A glycine, with no side chain to fill the space above it, marks a helical, glutamate-rich site on a nucleoside-diphosphate sugar epimerase from Paenibacillus. The binder is a nanobody that meets this target with its CDR1 and CDR3 loops.

Target sequence: MNNLQSKYETLLEEERLLADKIESCEECVEAILDYIAKKADTIHVLTAEEIVSAVHAIGKDLQTELLHVKLERSIVSNKLSGVL

Starting nanobody: DVQLVESGGGLVQPGGSLRLSCAASGFTISRYVVGWFRQAPGKEREFIGAIIGREGNLYYADSEQGRFTISRDNSKNTLYLQMNSLRPEDTAVYYCAKKSLWLPFFDDANLIRYWGQGTLVTVSS

In silico complex, binder last:
């Protein structure tokens, strides 16, 4: 039971860390979009779109990882409730 | 510098109404999920509802009984909670929260980094 409770707390921390990473990706995309808006007349738009897409893809992978961690925590939580 | 400041809390009699405000700065509320939680004494923060992104779709907790209405004014960067038919069990500190659109779990307080300081609502005879 102590190992299962420790696993639960580790997963909760992993969720927080993944959320922070995802939020950093979002903030980076916003900063890049703001920069593109200021430089629209001088920047190569297709390249700028590729950069934004790359950061968005990183964020999508992190979102998938977050989903898996939350599902694992739900399984652990159910085992803790079933034992208690 | 992301900042959320709640106001409008106070003492109100059962059956009364109250409107809470949340002034946001450092971000544009129409680009994110913004919403309300509350925390009654001795309890964990409870999700009330949220307004989502540019389109402003509303999402309320399953436990919500239609007495509360969320709205926003994008020109003032301000979120509102209209509370009607108040009951003593609504007594709590009410919190405004900002969540990323990239995080899919609207009602999970564990994923929320940005909170206001809260405003106290007391419903008492």
């Amino acid at each position: 039971m102590n190992n299962l409770q420790s696993k639960y707390e580790t997963l909760l921390e992993e969720e927080r860390l993944l959320a922070d990473k995802i939020e950093s990706c979002e903030e980076c995309v916003e900063a890049i979009l703001d920069y593109i808006a200021k430089k629209a007349d001088t920047i190569h738009v297709l390249t700028a779109e590729e950069i934004v897409s790359a950061v968005h893809a990183i964020g999508k992978d992190l979102q998938t990882e977050l989903l898996h961690v939350k599902l694992e925590r739900s399984i652990v939580s159910n085992k803790l409730s079933g034992v208690l | 510098d992301v900042q959320l400041v709640e106001s409008g809390g106070g003492l109100v009699q059962p059956g009364g109404s109250l409107r809470l405000s949340c002034a946001a700065s450092g971000f544009t509320i129409s680009r994110y999920v913004v919403g309300w939680f509350r925390q009654a004494p001795g309890k964990e923060r409870e999700f009330i509802g949220a307004i989502i992104g540019r389109e402003g779709n509303l999402y309320y907790a399953d436990s919500e009984q239609g007495r509360f209405t969320i709205s926003r004014d994008n020109s003032k960067n301000t979120l509102y909670l209209q509370m009607n038919s108040l009951r003593p069990e609504d007594t709590a500190v009410y919190y405004c929260a900002k969540k990323s659109l990239w995080l899919p779990f609207f009602d999970d307080a564990n994923l929320i980094r940005y909170w206001g300081q809260g405003t106290l609502v007391t419903v008492s005879s």

The structures are predictions, and every ranking is computed from them, not measured. Numbering is sequential along each chain and follows no antibody scheme. Substitutions are always in the binder, and the residues they touch are the target's. Each mutant is built on and compared with the incumbent, the best design so far.

## Mutant 1

In CDR3, W102 lies against target I22, C25, E26, V29, H56 and G59, with a backbone hydrogen bond to Q63. In CDR1, I29 and V33 have no lasting target contact. What does I29V/V33A/W102M do?

Result: The mutant ranks lower. M102 loses I22, V29 and H56, and binder R31 loses its salt bridge to D34. Methionine probably fills the space less well, though the CDR1 substitutions may contribute.

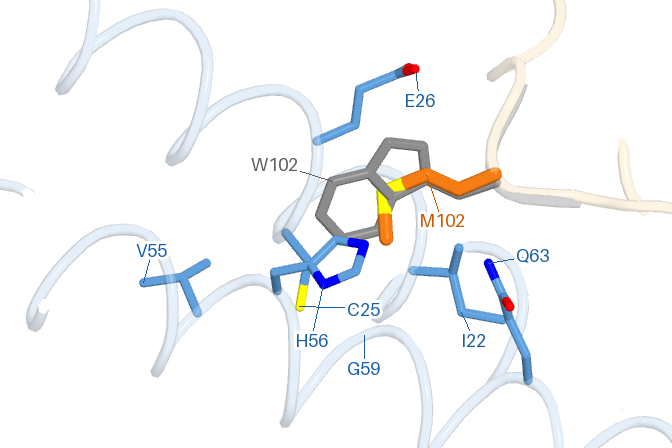
W102M near target I22, E26, H56 and G59, with the old side chain gray, the new one orange and target residues blue. Dashes in these pictures mark polar contacts in a single prediction; the discussion ignores those that don't recur across predictions.

## Mutant 2

Further along CDR3, N110 rests on target L12 and R16, and R113 forms a salt bridge with E23. How does N110L/R113Y fare?

Result: It ranks far lower. The nanobody cannot be placed reliably, so no contacts explain the drop. Removing a positive charge beside an acidic surface is one possible cause.

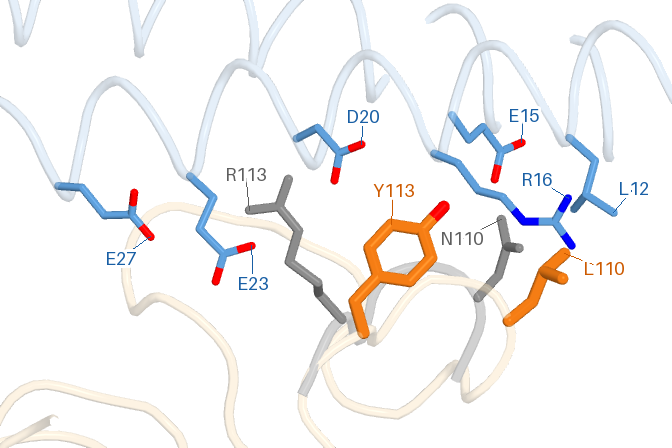
N110L/R113Y laid onto the incumbent's pose, near target L12, R16 and E23.

## Mutant 3

In CDR3, K98 pairs with target E23, F105 touches L66, L67 and K70, and F106 has no steady partner. What comes of K98R/F105W/F106W?

Result: This mutant ranks higher and becomes the incumbent. R98 bridges to both E23 and E27, while W105 keeps L66 and K70 but leaves L67. Binder N110 stops packing against L12. Arginine's broad charged group may suit the neighboring glutamates, but no substitution can be credited alone.

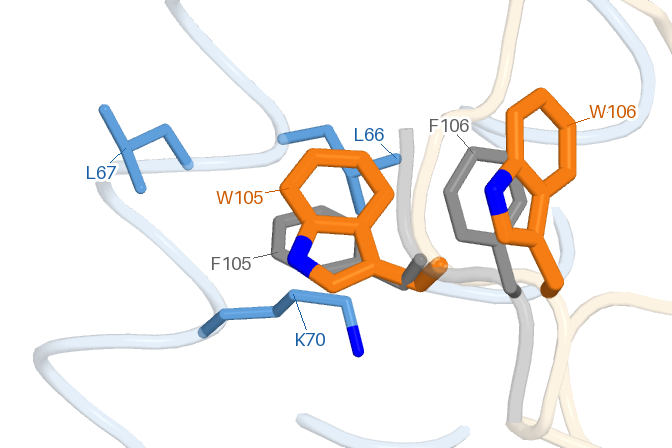
F105W/F106W with target L66, L67 and K70.

## Mutant 4

Binder V33 has no regular contact with the target. What does V33A do alone?

Result: The design ranks higher, and A33 is carried forward. It makes no steady contact either, so the interface offers no explanation.

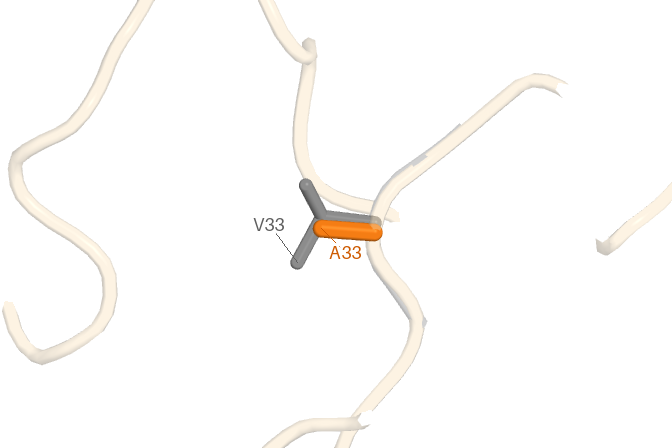
V33A, with no target residue close enough to draw.

## Mutant 5

N110 now hydrogen-bonds to target R16 and the backbone of L12. What if N110Q lengthens it by one carbon?

Result: The longer amide ranks lower. Q110 bonds to E15 instead, suggesting that asparagine's reach fits better here.

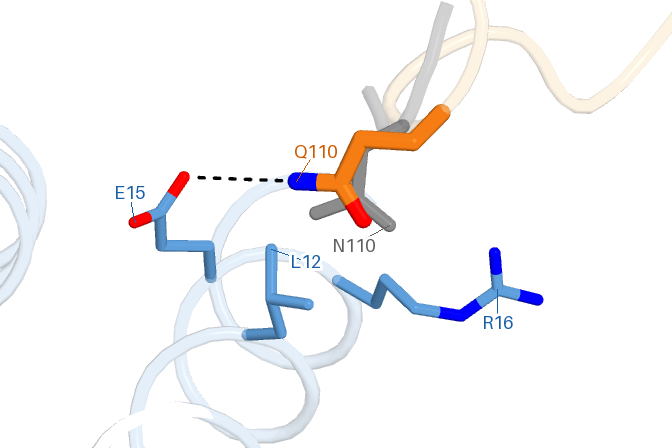
N110Q beside target L12, E15 and R16.

## Mutant 6

R113 now forms salt bridges with target D20 and E27, and hydrogen bonds with S24 and the D20 backbone. Where does R113T rank?

Result: Lower than the incumbent. T113 hydrogen-bonds to R16, D20 and E23, and binder L111 and I112 gain backbone bonds to R16. These apparently cannot replace the charge pairing.

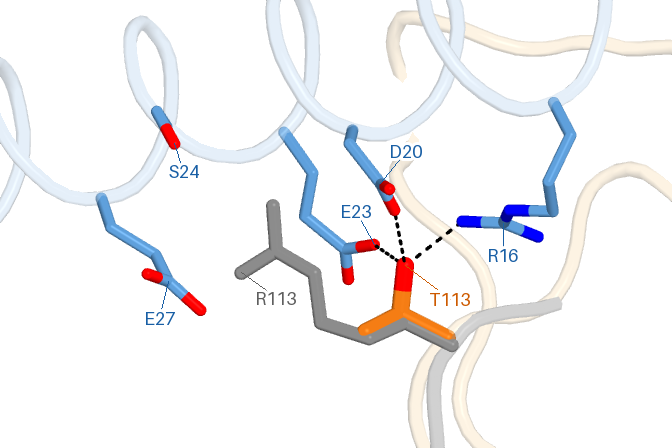
R113T among target R16, D20, E23 and E27.

## Mutant 7

Next to R113 and its salt bridges, binder Y114 leans on target E23 and hydrogen-bonds to E27. What happens with R113H/Y114Q?

Result: The pair ranks lower. H113 sits against A19 and D20 without salt bridges, and Q114 only grazes E23. Either loss could account for the drop.

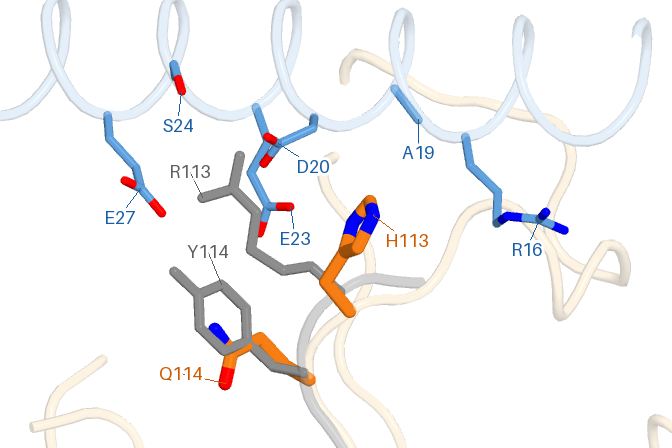
R113H/Y114Q near target A19, D20, E23 and E27.

## Mutant 8

In CDR2, neither R54 nor L58 consistently touches the target. How does R54I/L58I compare?

Result: It ranks about level, and the incumbent stays. Neither isoleucine finds a lasting partner.

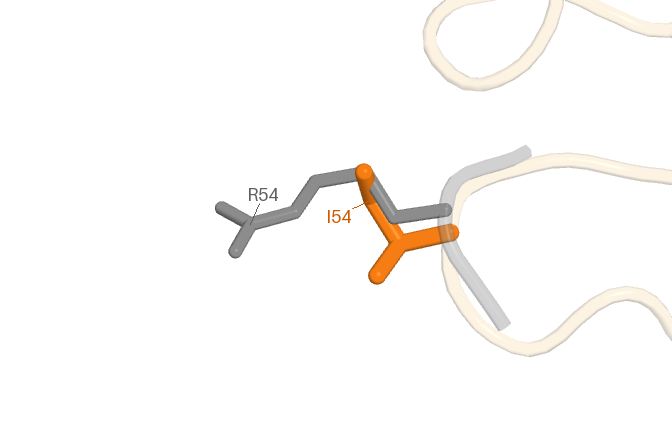
R54I, with no target residue in drawing range.

## Mutant 9

Like L58, K99 in CDR3 lacks a steady target contact. What does L58I/K99Q bring?

Result: It ranks higher, and both substitutions join the incumbent. Neither new residue engages the target, leaving the gain unexplained. An effect on loop shape is possible, but K99Q is not tested alone.

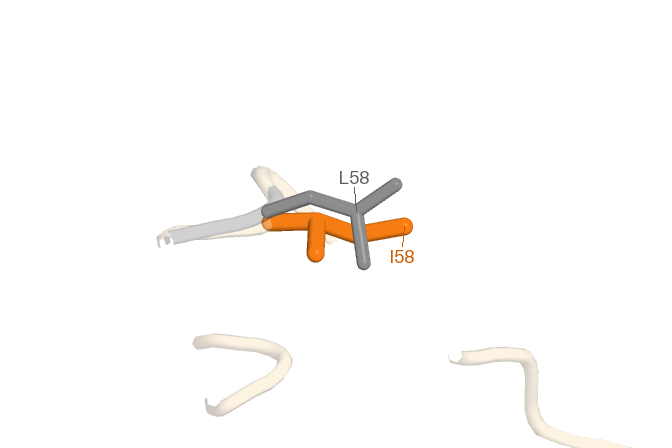
L58I, with no target residue near enough to show.

## Mutant 10

R98 pairs with target E23 and E27, W102 covers the patch around G59, and W105 touches L66 and K70. What follows from R98K/W102M/W105F?

Result: The mutant ranks far lower. K98 and F105 keep those partners, but M102 loses C25, V29 and H56, and binder Y114 loses its bond to E27. Reduced packing at 102 is probably part of the cause.

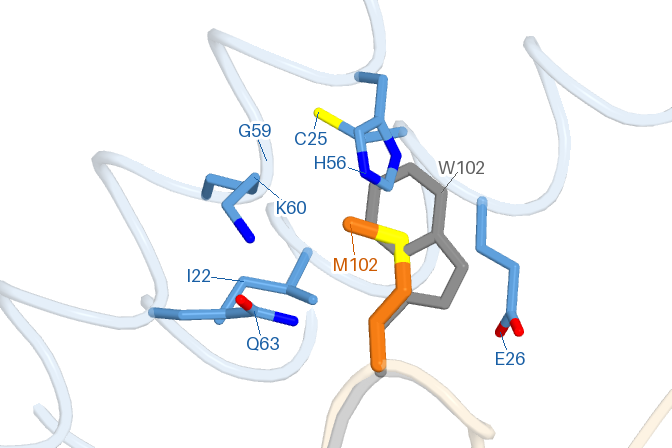
W102M with target I22, C25, E26, H56 and G59.

## Mutant 11

W102 occupies the target's G59 patch, while L111 in CDR3 lies against E15, A19 and K70. How does W102D/L111N do?

Result: It ranks far lower, with no dependable placement of the nanobody. Plausibly, the small polar side chains sacrifice hydrophobic packing, and the acidic surface repels aspartate.

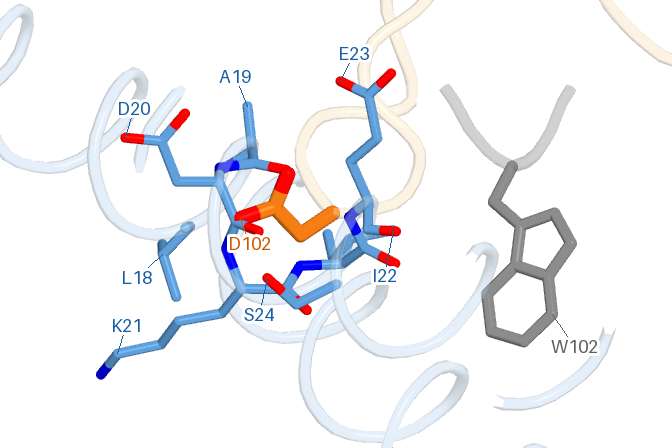
W102D laid onto the incumbent's pose, near target A19, D20, I22 and E23.

## Mutant 12

Y32 touches target E26, S100 touches E23 and hydrogen-bonds to E26, and W102 lies over G59. What does adding positive charge through Y32K/S100R/W102R do?

Result: The design ranks far lower. K32 forms salt bridges with E27 and E30, and R100 with D20 and E23, but R102 holds no steady contact. Binder L103 and L111 also leave A19. Charge pairing seems unable to repay the lost packing.

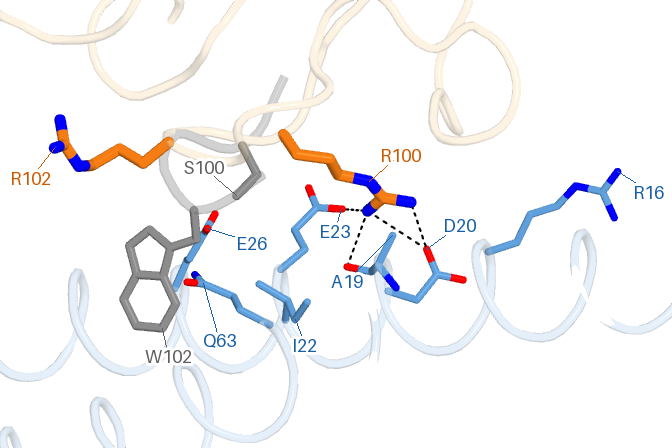
S100R/W102R near target A19, D20, E23 and E26.

## Mutant 13

Return to R98 at target E23 and E27, W102 over G59, and W105 on L66 and K70. What about R98K/W102L/W105F?

Result: This combination ranks far lower. L102 keeps the backbone bond to Q63 but packs against only I22 and E26. K98 loses E27, while F105 adds L67. Leucine may be too small for the patch, though its effect is not isolated.

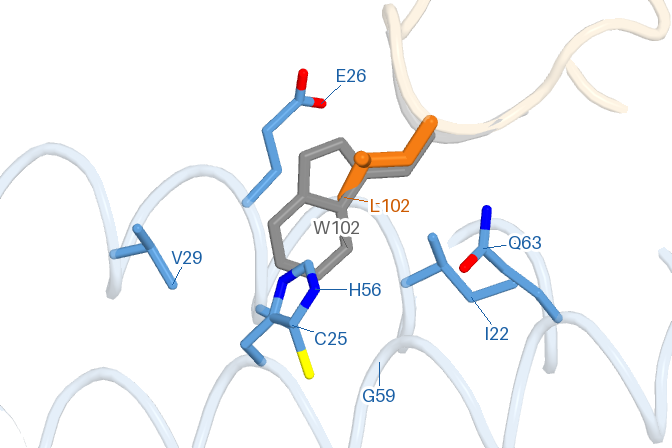
W102L with target I22, E26, V29, H56 and G59.

## Mutant 14

In CDR3, L103 touches target A19 and I22, D108 pairs with K70 close to the like-charged E15, and Y114 meets E23 and E27. Where does L103F/D108G/Y114I rank?

Result: Far lower. F103 adds E23 and L66, but G108 and I114 have no lasting partners. The lost polar contacts may outweigh the extra packing, and glycine may loosen the loop.

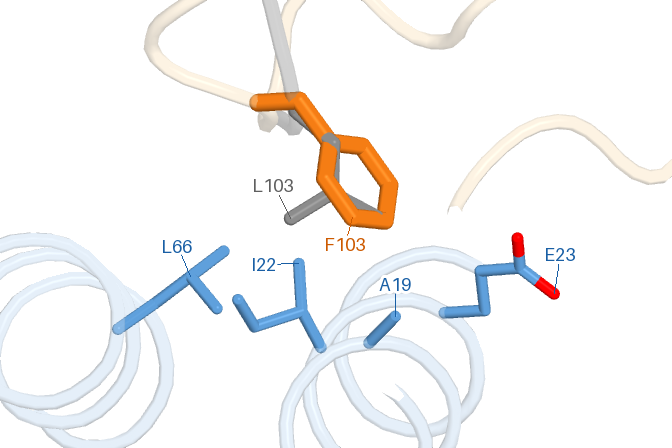
L103F beside target A19, I22, E23 and L66.

## Mutant 15

In CDR1, R31 forms salt bridges with target E30 and D34, while W102 spans the G59 patch. What does R31H/W102V do?

Result: The pair ranks far lower. H31 touches and hydrogen-bonds to E30 without a salt bridge. V102 has only packing against Q63 and a backbone bond to E26. Both lost charge and lost bulk could matter.

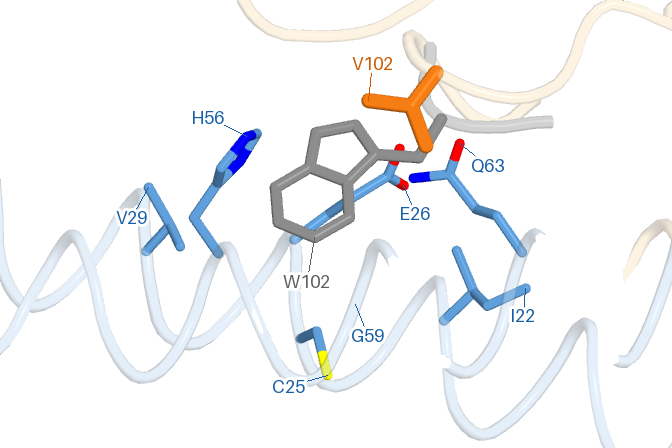
W102V near target I22, E26, G59 and Q63.

## Mutant 16

In CDR3, L101 makes a backbone hydrogen bond to target E26, and N110 bonds to the backbone of L12. How does L101Y/N110Y compare?

Result: It ranks far lower. Y101 keeps its bond, and Y110 packs against L12, E15 and R16 while bonding to E15, K70 and R73. However, binder W102 loses its backbone bond to Q63, so the added bulk may shift the loop.

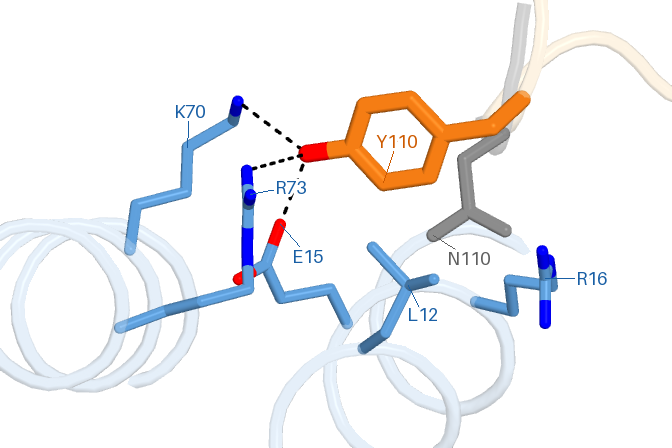
N110Y among target L12, E15, R16, K70 and R73.

## Mutant 17

W102 contacts target I22, C25, E26, V29, H56 and G59. What does W102M do by itself?

Result: Methionine ranks lower. It loses C25, V29 and H56, and binder L101 loses its backbone bond to E26, which suggests that the broad ring helps seat the loop. The steeper fall of mutant 10 implies an added cost from R98K/W105F.

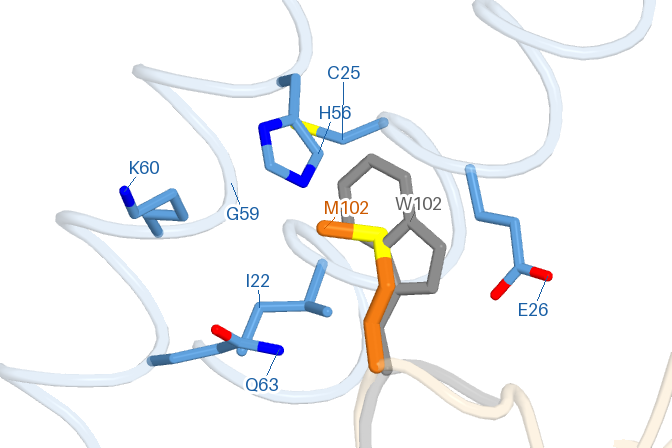
W102M beside target I22, C25, E26, H56 and G59.

## Mutant 18

L111 rests against target E15, A19 and K70. What is the effect of L111Q?

Result: The mutant ranks lower. Q111 retains only A19. Leucine probably better suits a surface made of alanine and the carbon stems of charged residues.

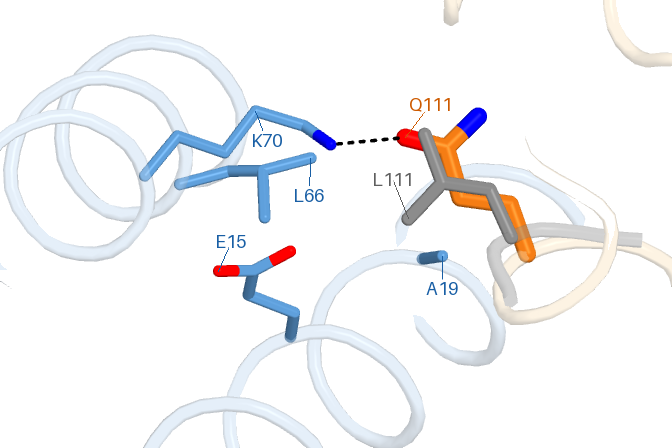
L111Q with target E15, A19, L66 and K70.

## Mutant 19

R31 pairs with target E30 and D34, R98 pairs with E23 and E27, and L101 has its backbone bond to E26. What comes of R31L/R98N/L101F?

Result: It ranks far lower, and its position on the target is uncertain. Losing both arginines is a likely cause, though L101F may contribute.

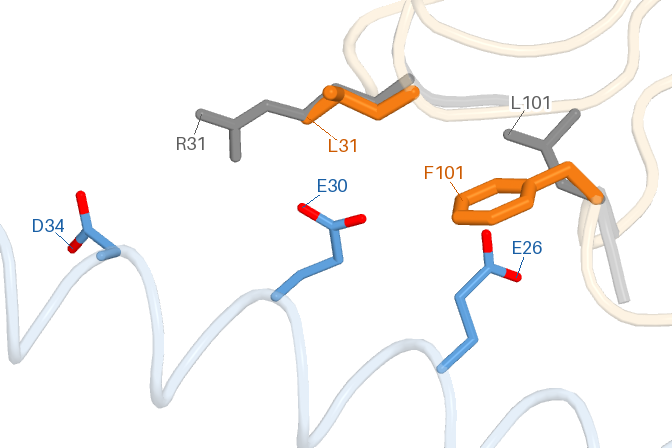
R31L/L101F near target E26, E30 and D34.

## The final design

The best design is mutant 9, which carries V33A/L58I/K98R/K99Q/F105W/F106W. It ranks far higher than the start, and its interface is predicted with confidence.

Final sequence: DVQLVESGGGLVQPGGSLRLSCAASGFTISRYAVGWFRQAPGKEREFIGAIIGREGNIYYADSEQGRFTISRDNSKNTLYLQMNSLRPEDTAVYYCARQSLWLPWWDDANLIRYWGQGTLVTVSS

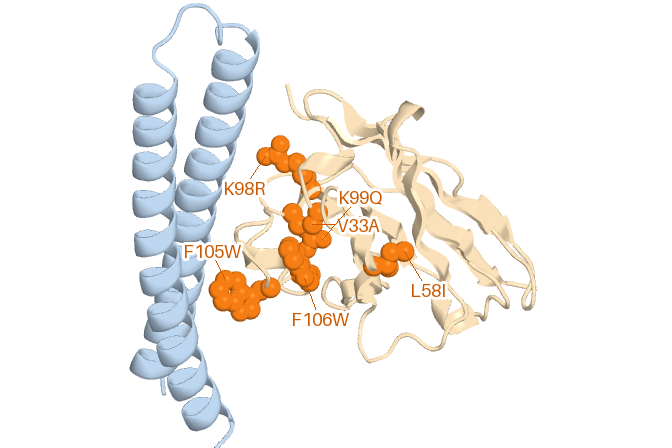
The final complex, with the target pale blue, the binder pale orange and side chains that differ from the start as orange spheres.

## What this target wants

The predictions favor a hydrophobic CDR3 core, with tryptophan at binder position 102 over target G59 and its neighbors, and leucine at 111 against A19. Binder L103 and W105 extend this packing, though neither is tested alone.

Around that core, they favor arginines at binder positions 31, 98 and 113 facing the target's acidic helix from D20 to D34, with the clearest evidence for 113. A short amide suits position 110, and the best design keeps D108 paired with target K70 and Y114 bonded to E27. Away from the contacts, V33A and the pair L58I/K99Q are also favored.

The changes to avoid, by these predictions, are replacing W102, removing the interface arginines and making position 111 polar. Extra salt bridges or larger rings are not favored when they come at the expense of the existing contacts.